Target, a DUF1566 domain-containing protein from an unclassified Herbaspirillum: MILLDKMPVAIGHGERYAGLILGTGEHRSHHVILLPGEASRVSWQAAHQWSLERGGDLPTRRELALLLANRRECFQEGCYWSGEKFSIDSLYAWNQFFCTGTQYNDHVSNSMMARAIRRVAVDE

Starting nanobody (VHH), numbered sequentially along the chain: QVQLQESGGGLVQPGGSLRLSCAASGFTISDYDMSWVRQAPGEGREWVSDISKIGGRTYYADSVKGRFTIARDNVKNTLYLLMDSLKSDDTAVYYCARWAKNEFGSYDVDYWGQGTQVTVSS

This is the structural model for those sequences.
């Protein structure tokens, strides 16, 4: 096993490398980079729009778990929106409580925090 | 080929009503979450209303709740926004938007309409 001594991707000012999400049959493996800034007291729709304005996206549930593991110091104690909607009712979206790591689904109108990420696909 | 075409905008006095339409082609509208989004001059986007593919459940921004109604007609493959009690603050370009999962599993808008102008002035 080779341990990386350097960042595996280029990191911009104020960005933080968060790690690698291993691909499934549905998507490729990709690196996750935490973008600077935070939205507070936002609905899911506002959080999504805010993340686009940062040049990124809302994290998936897997990416939120990775952020908890690797970049917890970058988050407040509270709930952060994911980009995933609840499969049974799309007026609900997933979030993660960064105190415990517990993931909940809540109505998209609830006010939560958000941070944005960008992704770099792993070649082949 | 996926297309969304809005219509029904225009000039209206405060307290007036309009019905916006978004004709969808290249897909079945009931298979997707759909939104109405507006953008006033010099402002960011405001997410006005959503309709869920599952069960047709609806959501409204507080700024329009009680005045606007989102609906869809699956036979005509068309999304509607019924706007009542219009105010000057409702002046904007109104877009319909289709949501889908992106390649990473997050939801994103994959198609936008061209927009229709709504102007509320006395």
């Amino acid at each position: 096993m080779i341990l990386l001594d350097k960042m595996p991707v280029a990191i911009g000012h104020g960005e933080r490398y968060a790690g690698l999400i291993l691909g499934t049959g549905e998507h490729r493996s990709h690196h996750v980079i935490l973008l600077p800034g935070e939205a507070s007291r936002v609905s899911w729709q506002a959080a999504h729009q805010w993340s686009l304005e940062r040049g990124g996206d809302l994290p998936t549930r897997r990416e939120l778990a990775l952020l908890l593991a690797n970049r917890r110091e970058c988050f407040q104690e509270g709930c952060y929106w994911s980009g995933e909607k609840f499969s049974i009712d799309s007026l609900y979206a997933w979030n993660q409580f960064f105190c415990t790591g517990t993931q909940y689904n809540d109505h998209v109108s609830n006010s939560m925090m958000a941070r944005a990420i960008r992704r770099v696909a792993v070649d082949e | 080929q996926v297309q969304l075409q809005e219509s029904g905008g225009g000039l209206v006095q405060p307290g007036g009503s309009l019905r916006l339409s978004c004709a969808a082609s290249g897909f079945t509208i009931s298979d997707y979450d759909m939104s109405w989004v507006r953008q006033a001059p010099g402002e960011g986007r405001e997410w006005v209303s959503d309709i869920s593919k599952i069960g047709g459940r609806t959501y409204y921004a507080d700024s329009v709740k009680g005045r606007f109604t989102i609906a869809r007609d699956n036979v005509k493959n068309t999304l509607y926004l019924l706007m009542d009690s219009l105010k000057s603050d409702d002046t904007a370009v109104y877009y319909c938007a289709r949501w889908a999962k992106n390649e990473f599993g997050s939801y994103d808008v994959d198609y936008w309409g061209q927009g229709t102008q709504v102007t509320v002035s006395s």

Nothing was measured experimentally; all structures and effects on binding were predicted by a model.

## Design 1: D50Q/S106I

Binder D50 in CDR2 hydrogen-bonded to target Q45, while S106 in CDR3 lay against target G83 and hydrogen-bonded to R119 and the L58 backbone. D50Q/S106I left the nanobody a weaker predicted binder. No reliable pose emerged. Isoleucine cannot make serine's side-chain hydrogen bonds, but either substitution could have been responsible.

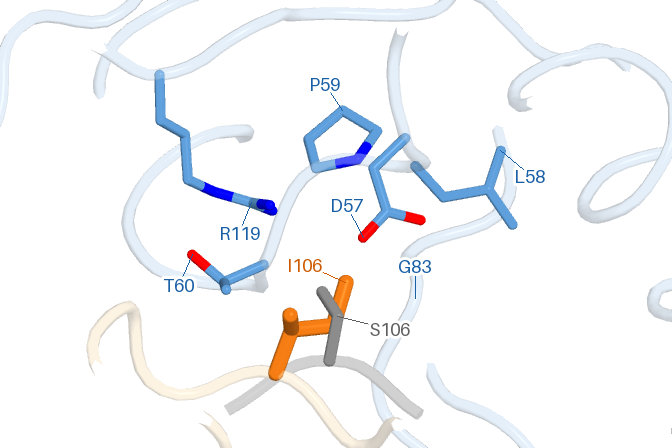
S106I near target L58, G83 and R119, with the old side chain gray, the new one orange and target residues blue. In every panel, a dashed line is a polar contact in that particular model; a bond that most other predictions lack is treated as absent in the text.

## Design 2: T58I

Binder T58 in CDR2 only grazed target L91. The prediction for T58I was worse binding than the parent sequence. The complex could not be modelled with confidence, and so marginal a contact did not explain the loss.

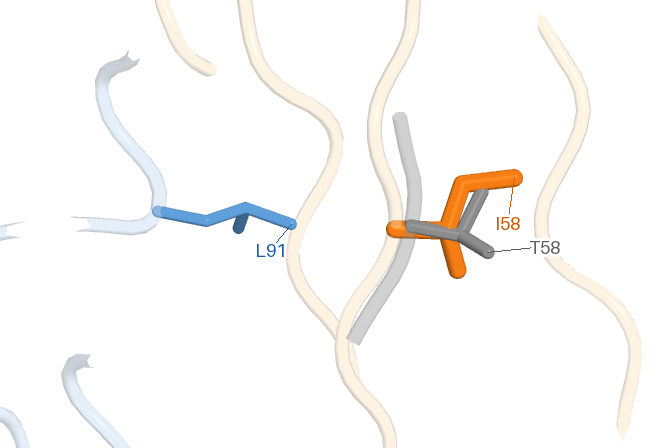
T58I beside target L91.

## Design 3: F104L

Binder F104 in CDR3 packed against target H30 and R119. With F104L, the nanobody was expected to bind far less avidly. Its placement was uncertain, but a flat aromatic ring probably suited the histidine and arginine surfaces better than a branched leucine.

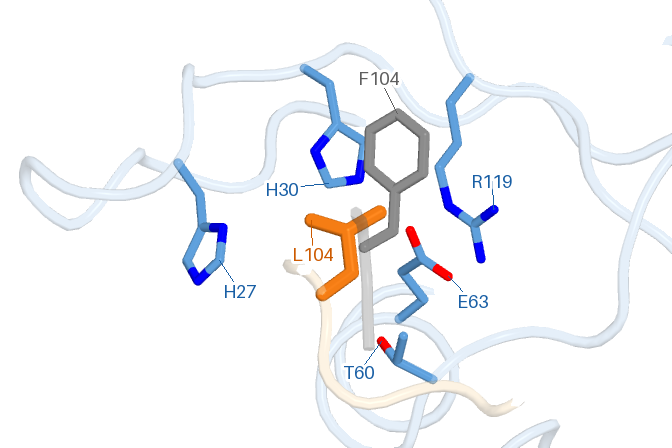
F104L among target H27, H30, T60, E63 and R119.

## Design 4: W99S/S106R

In CDR3, binder W99 rested on target W44 and H48, and binder S106 engaged target L58, G83 and R119. Compared with the parent sequence, W99S/S106R was predicted to reduce affinity sharply. No dependable pose was found. Lost packing at binder position 99, or a bulky cation near target R119, could each have contributed.

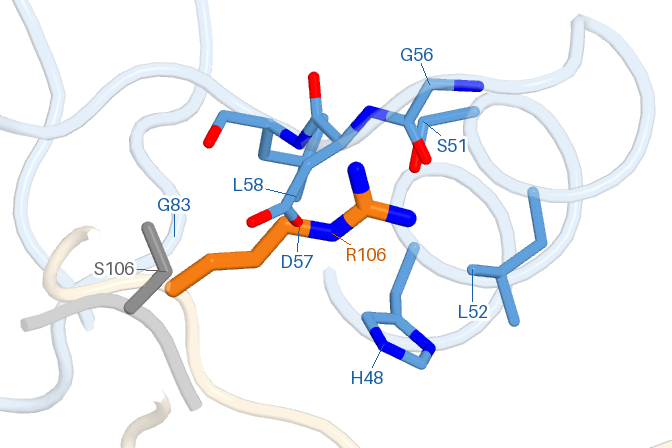
S106R, laid onto the parent pose, near target D57, L58 and G83.

## Design 5: S35K

Binder S35 in CDR1 made only faint contact with target Q45. Following S35K, the modelled nanobody bound much less tightly. The new contacts could not be established, although a long, charged lysine may not have fitted the space occupied by serine.

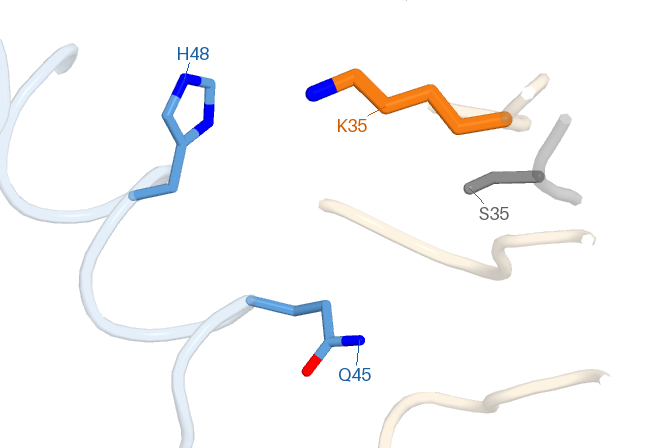
S35K near target Q45 and H48.

## Design 6: S52K

Binder S52 in CDR2 hydrogen-bonded to target S90. S52K left the nanobody a far weaker binder in the prediction, with no well-defined pose. Lysine plausibly disrupted a short polar contact and brought positive charge close to target K85.

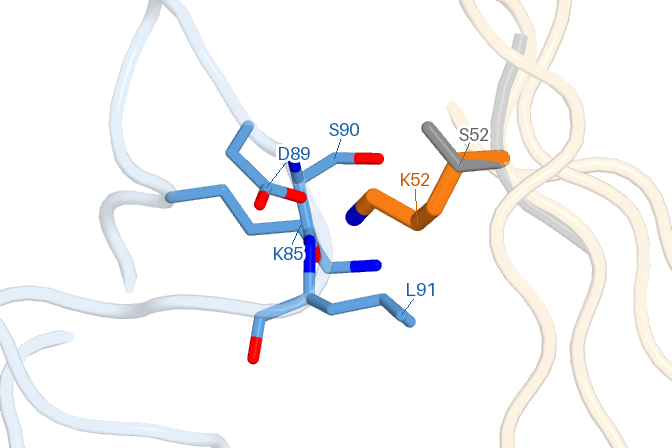
S52K, laid onto the parent pose, with target K85, D89, S90 and L91.

## Design 7: W99M

This substitution replaced the binder tryptophan lying against target W44 and H48. For W99M, the prediction was essentially no difference, and the parent sequence was retained. M99 made no consistent target contact. Binder D33 lost its salt bridge to target K85 and binder R45 its contact with target Q49, whereas framework W47 gained packing against target H48. That rearrangement may have offset the losses.

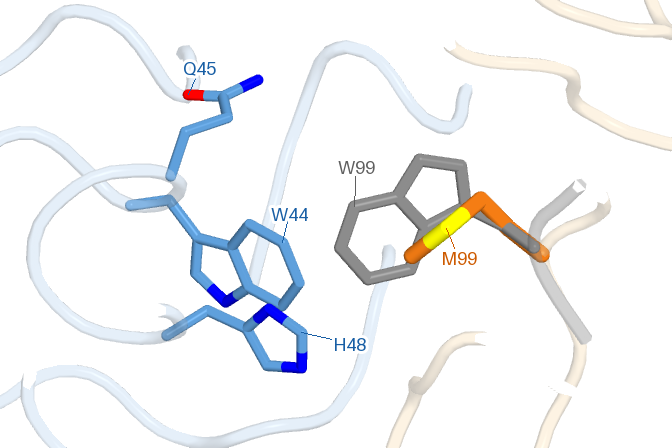
W99M with target W44, Q45 and H48.

## Design 8: E103D

Binder E103 in CDR3 brushed target E26 and H27. With E103D, the nanobody was expected to bind much as before, and the substitution was not kept. D103 grazed only target H27, suggesting that this peripheral acid contributed little at either length.

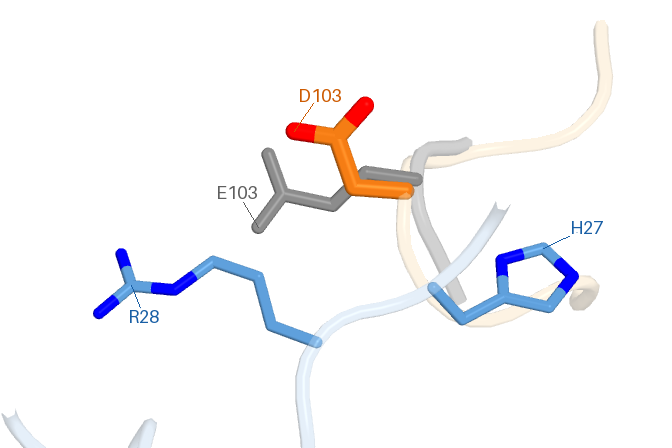
E103D near target H27 and R28.

## Design 9: G105A/D108R

In CDR3, binder G105 lightly touched target T60 and E84, and binder D108 hydrogen-bonded to target H48. Relative to the parent sequence, G105A/D108R was predicted to reduce affinity greatly. No trustworthy pose resulted. Alanine may have strained the loop, or arginine may have broken the histidine contact; the two effects were not separated.

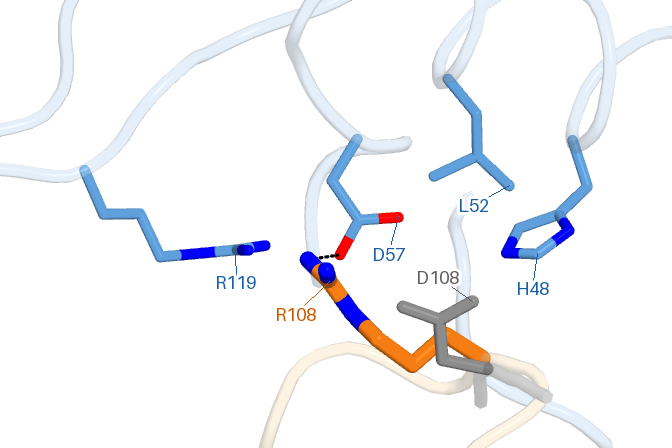
D108R among target H48, L52, D57 and R119.

## Design 10: Y107D

Binder Y107 in CDR3 packed against target W44 and K85 and formed a backbone-to-backbone hydrogen bond with G83. Following Y107D, the nanobody was predicted to bind more tightly, and this design became the parent sequence.

D107 kept the G83 bond and K85 packing, and added a hydrogen bond to the target K85 backbone. Binder W99 now also reached K85, while binder S106 exchanged its bonds to target L58 and R119 for one to the G83 backbone. The gain may have come from this reorganized network. Although an acid generally suits a neighbouring lysine, D107 formed no modelled salt bridge.

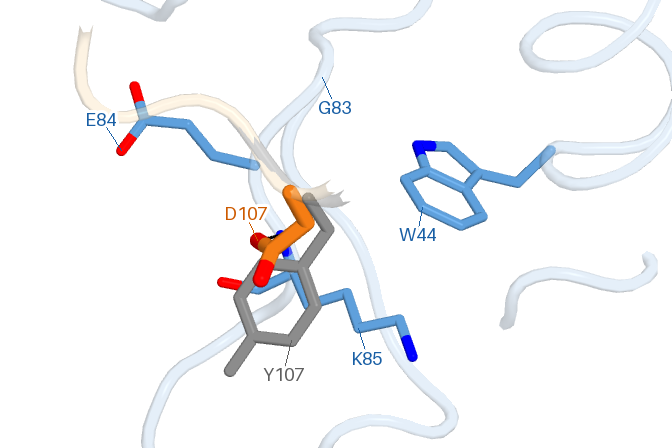
Y107D with target W44, G83, E84 and K85.

## Design 11: W99F

In the new parent sequence, binder W99 contacted target W44, H48 and K85. W99F left the nanobody a much weaker predicted binder that could not be placed reliably. Aromatic character alone was apparently insufficient. The rigid phenyl ring may have neither filled the site like tryptophan nor adapted like methionine, though methionine was tested only before Y107D.

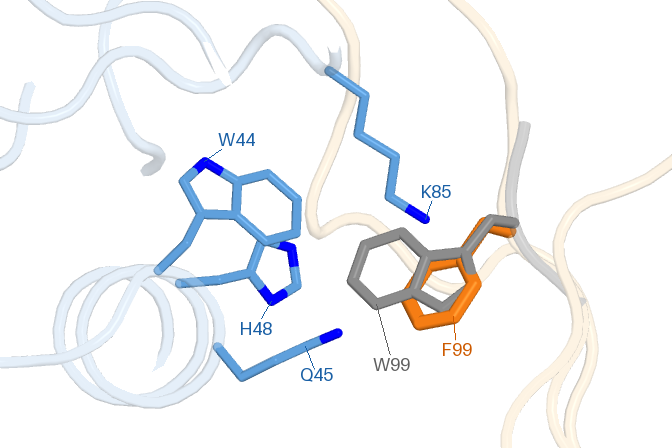
W99F, laid onto the parent pose, with target W44, Q45, H48 and K85.

## Design 12: R57V/K101Y

Binder R57 in CDR2 lay against target D89 and L91 and formed a salt bridge with D89. Binder K101 in CDR3 formed another with target E84. The prediction for R57V/K101Y was far worse binding. V57 retained only the L91 packing, and Y101 had no persistent contact. Removing both cations from their acidic partners was the likely cause, but their shares were unresolved.

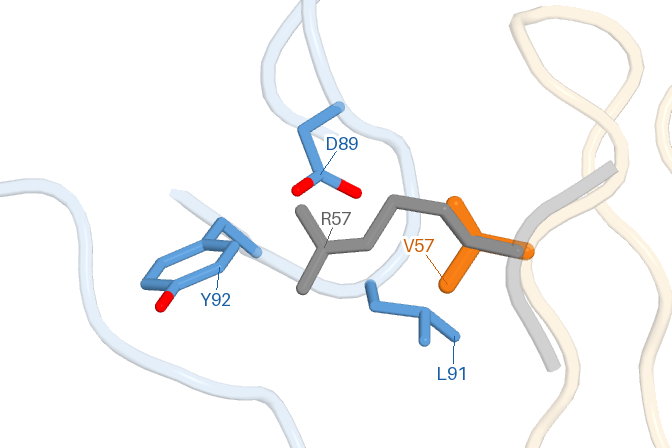
R57V beside target D89, L91 and Y92.

## Design 13: R57K/Y59W

In CDR2, binder R57 engaged target D89 and L91, and binder Y59 rested on target H107 and S109. Compared with the parent sequence, R57K/Y59W was predicted to enhance affinity, and both substitutions were carried forward with Y107D.

K57 preserved the packing and the D89 salt bridge, while W59 lay against different target residues, Q45 and V108. The larger indole may have bridged these surfaces more effectively, although neither substitution was tested alone.

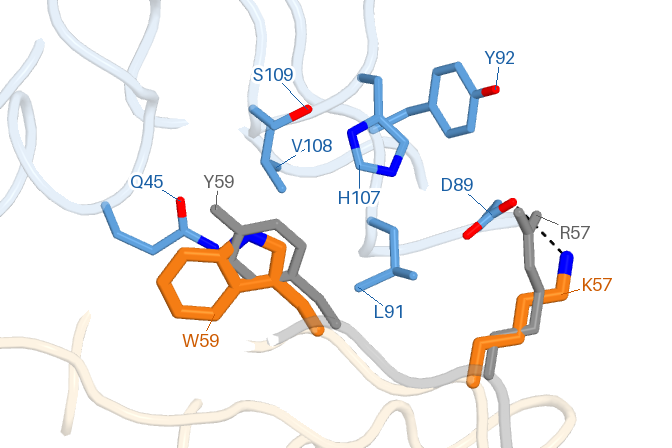
R57K/Y59W with target Q45, D89, L91, H107, V108 and S109.

## Design 14: K57G

Binder K57 paired its charge with target D89 and also packed against L91. With K57G, the nanobody was expected to bind far less avidly. It adopted a different pose, in which G57 merely skimmed target V9, I11 and Y17. A long, basic side chain here probably helped fix the binding orientation.

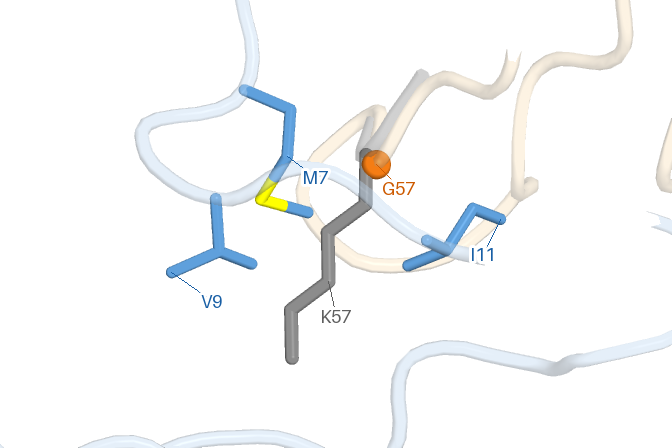
K57G, with the parent binder laid onto the new pose, near target M7, V9 and I11.

## Design 15: W99E

Binder W99 still sat against target W44, H48 and K85. Following W99E, the modelled nanobody bound much less tightly. E99 formed a salt bridge with target K85, but binder D33 lost its own. Binder W47, S106 and D107 gained packing against target Q49, G83 and W44, respectively. The likely cost was placing a charge beside aromatic rings while only trading one ion pair for another.

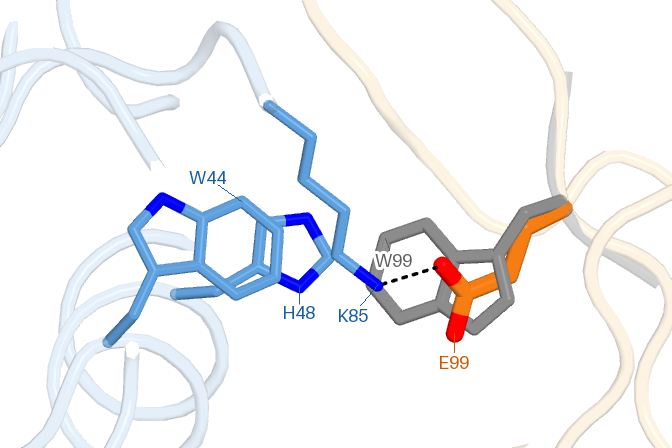
W99E with target W44, H48 and K85.

## Design 16: W99F

Phenylalanine again replaced the binder tryptophan contacting target W44, H48 and K85, now with R57K/Y59W present. W99F left the nanobody a far weaker predicted binder, again without a credible pose. The CDR2 substitutions evidently did not offset the presumed poor fit of the smaller ring.

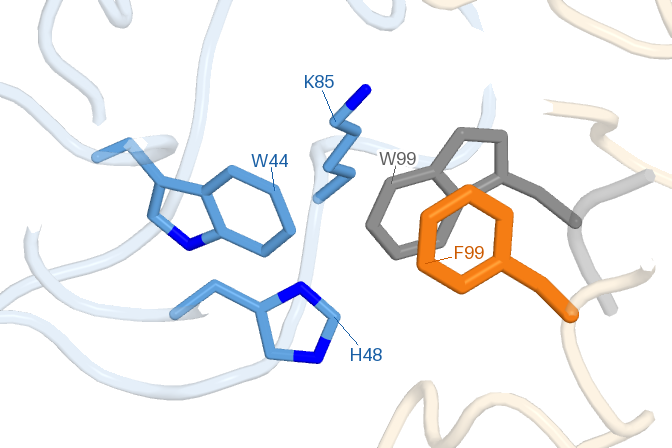
W99F beside target W44, H48 and K85.

## Design 17: D107W

Binder D107 hydrogen-bonded to the backbones of target G83 and K85 and packed against K85. For D107W, the prediction was no appreciable difference, so aspartate was retained. W107 kept the G83 bond and lay against target W44, E84 and K85. Binder S106 moved its hydrogen bond from the target G83 backbone back to L58 and packed against G83. Broader packing may have replaced the lost K85 hydrogen bond, implying that negative charge was not essential.

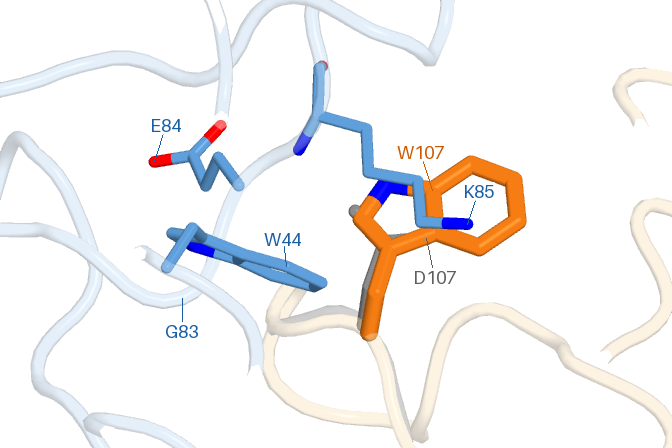
D107W with target W44, G83, E84 and K85.

## Design 18: K101R

In this parent sequence, binder K101 only grazed target E84 and K85. K101R was predicted to preserve affinity and was not adopted. R101 made equally faint contacts, consistent with an exchange of like charges at the interface edge.

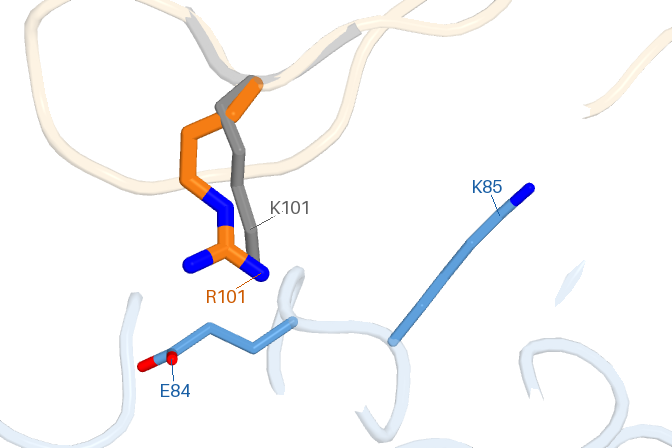
K101R near target E84 and K85.

## Final design and target preferences

The best design, R57K/Y59W/Y107D, was predicted to bind far better than the starting nanobody, with an interface modelled at moderate confidence.

Final sequence: QVQLQESGGGLVQPGGSLRLSCAASGFTISDYDMSWVRQAPGEGREWVSDISKIGGKTWYADSVKGRFTIARDNVKNTLYLLMDSLKSDDTAVYYCARWAKNEFGSDDVDYWGQGTQVTVSS

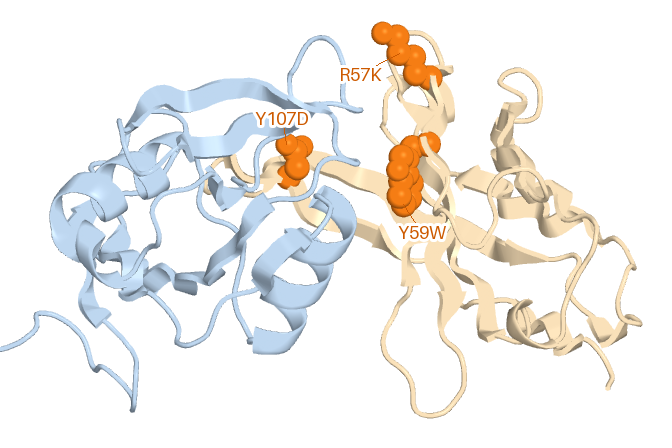
The final complex, with the target pale blue, the binder pale orange and the R57K/Y59W/Y107D side chains as orange spheres.

In CDR3, the predictions favored tryptophan at binder position 99, against target W44, H48 and K85, and phenylalanine at 104, against target H30 and R119. Binder position 107 kept its backbone bond to target G83 with every residue tried; aspartate outperformed tyrosine, and tryptophan later matched aspartate. In CDR2, they favored a long cation at 57 facing target D89, with lysine there and tryptophan at 59 as the best pair tested. Short polar residues completed the modelled interface: binder D33 met target K85 and S90, D50 met target Q45, N102 and S106 met target D57, and D108 met target H48. Framework R45 and W47 rested on the target helix bearing Q45 and Q49.

The predictions disfavored lysine at binder positions 35 and 52, glycine at 57, isoleucine at 58, leucine at 104, and phenylalanine or glutamate at 99, where methionine was tolerated. Larger residues at 50, 105, 106 and 108 were disfavored only as parts of paired substitutions. Charge-preserving changes at 101 and 103 made little predicted difference.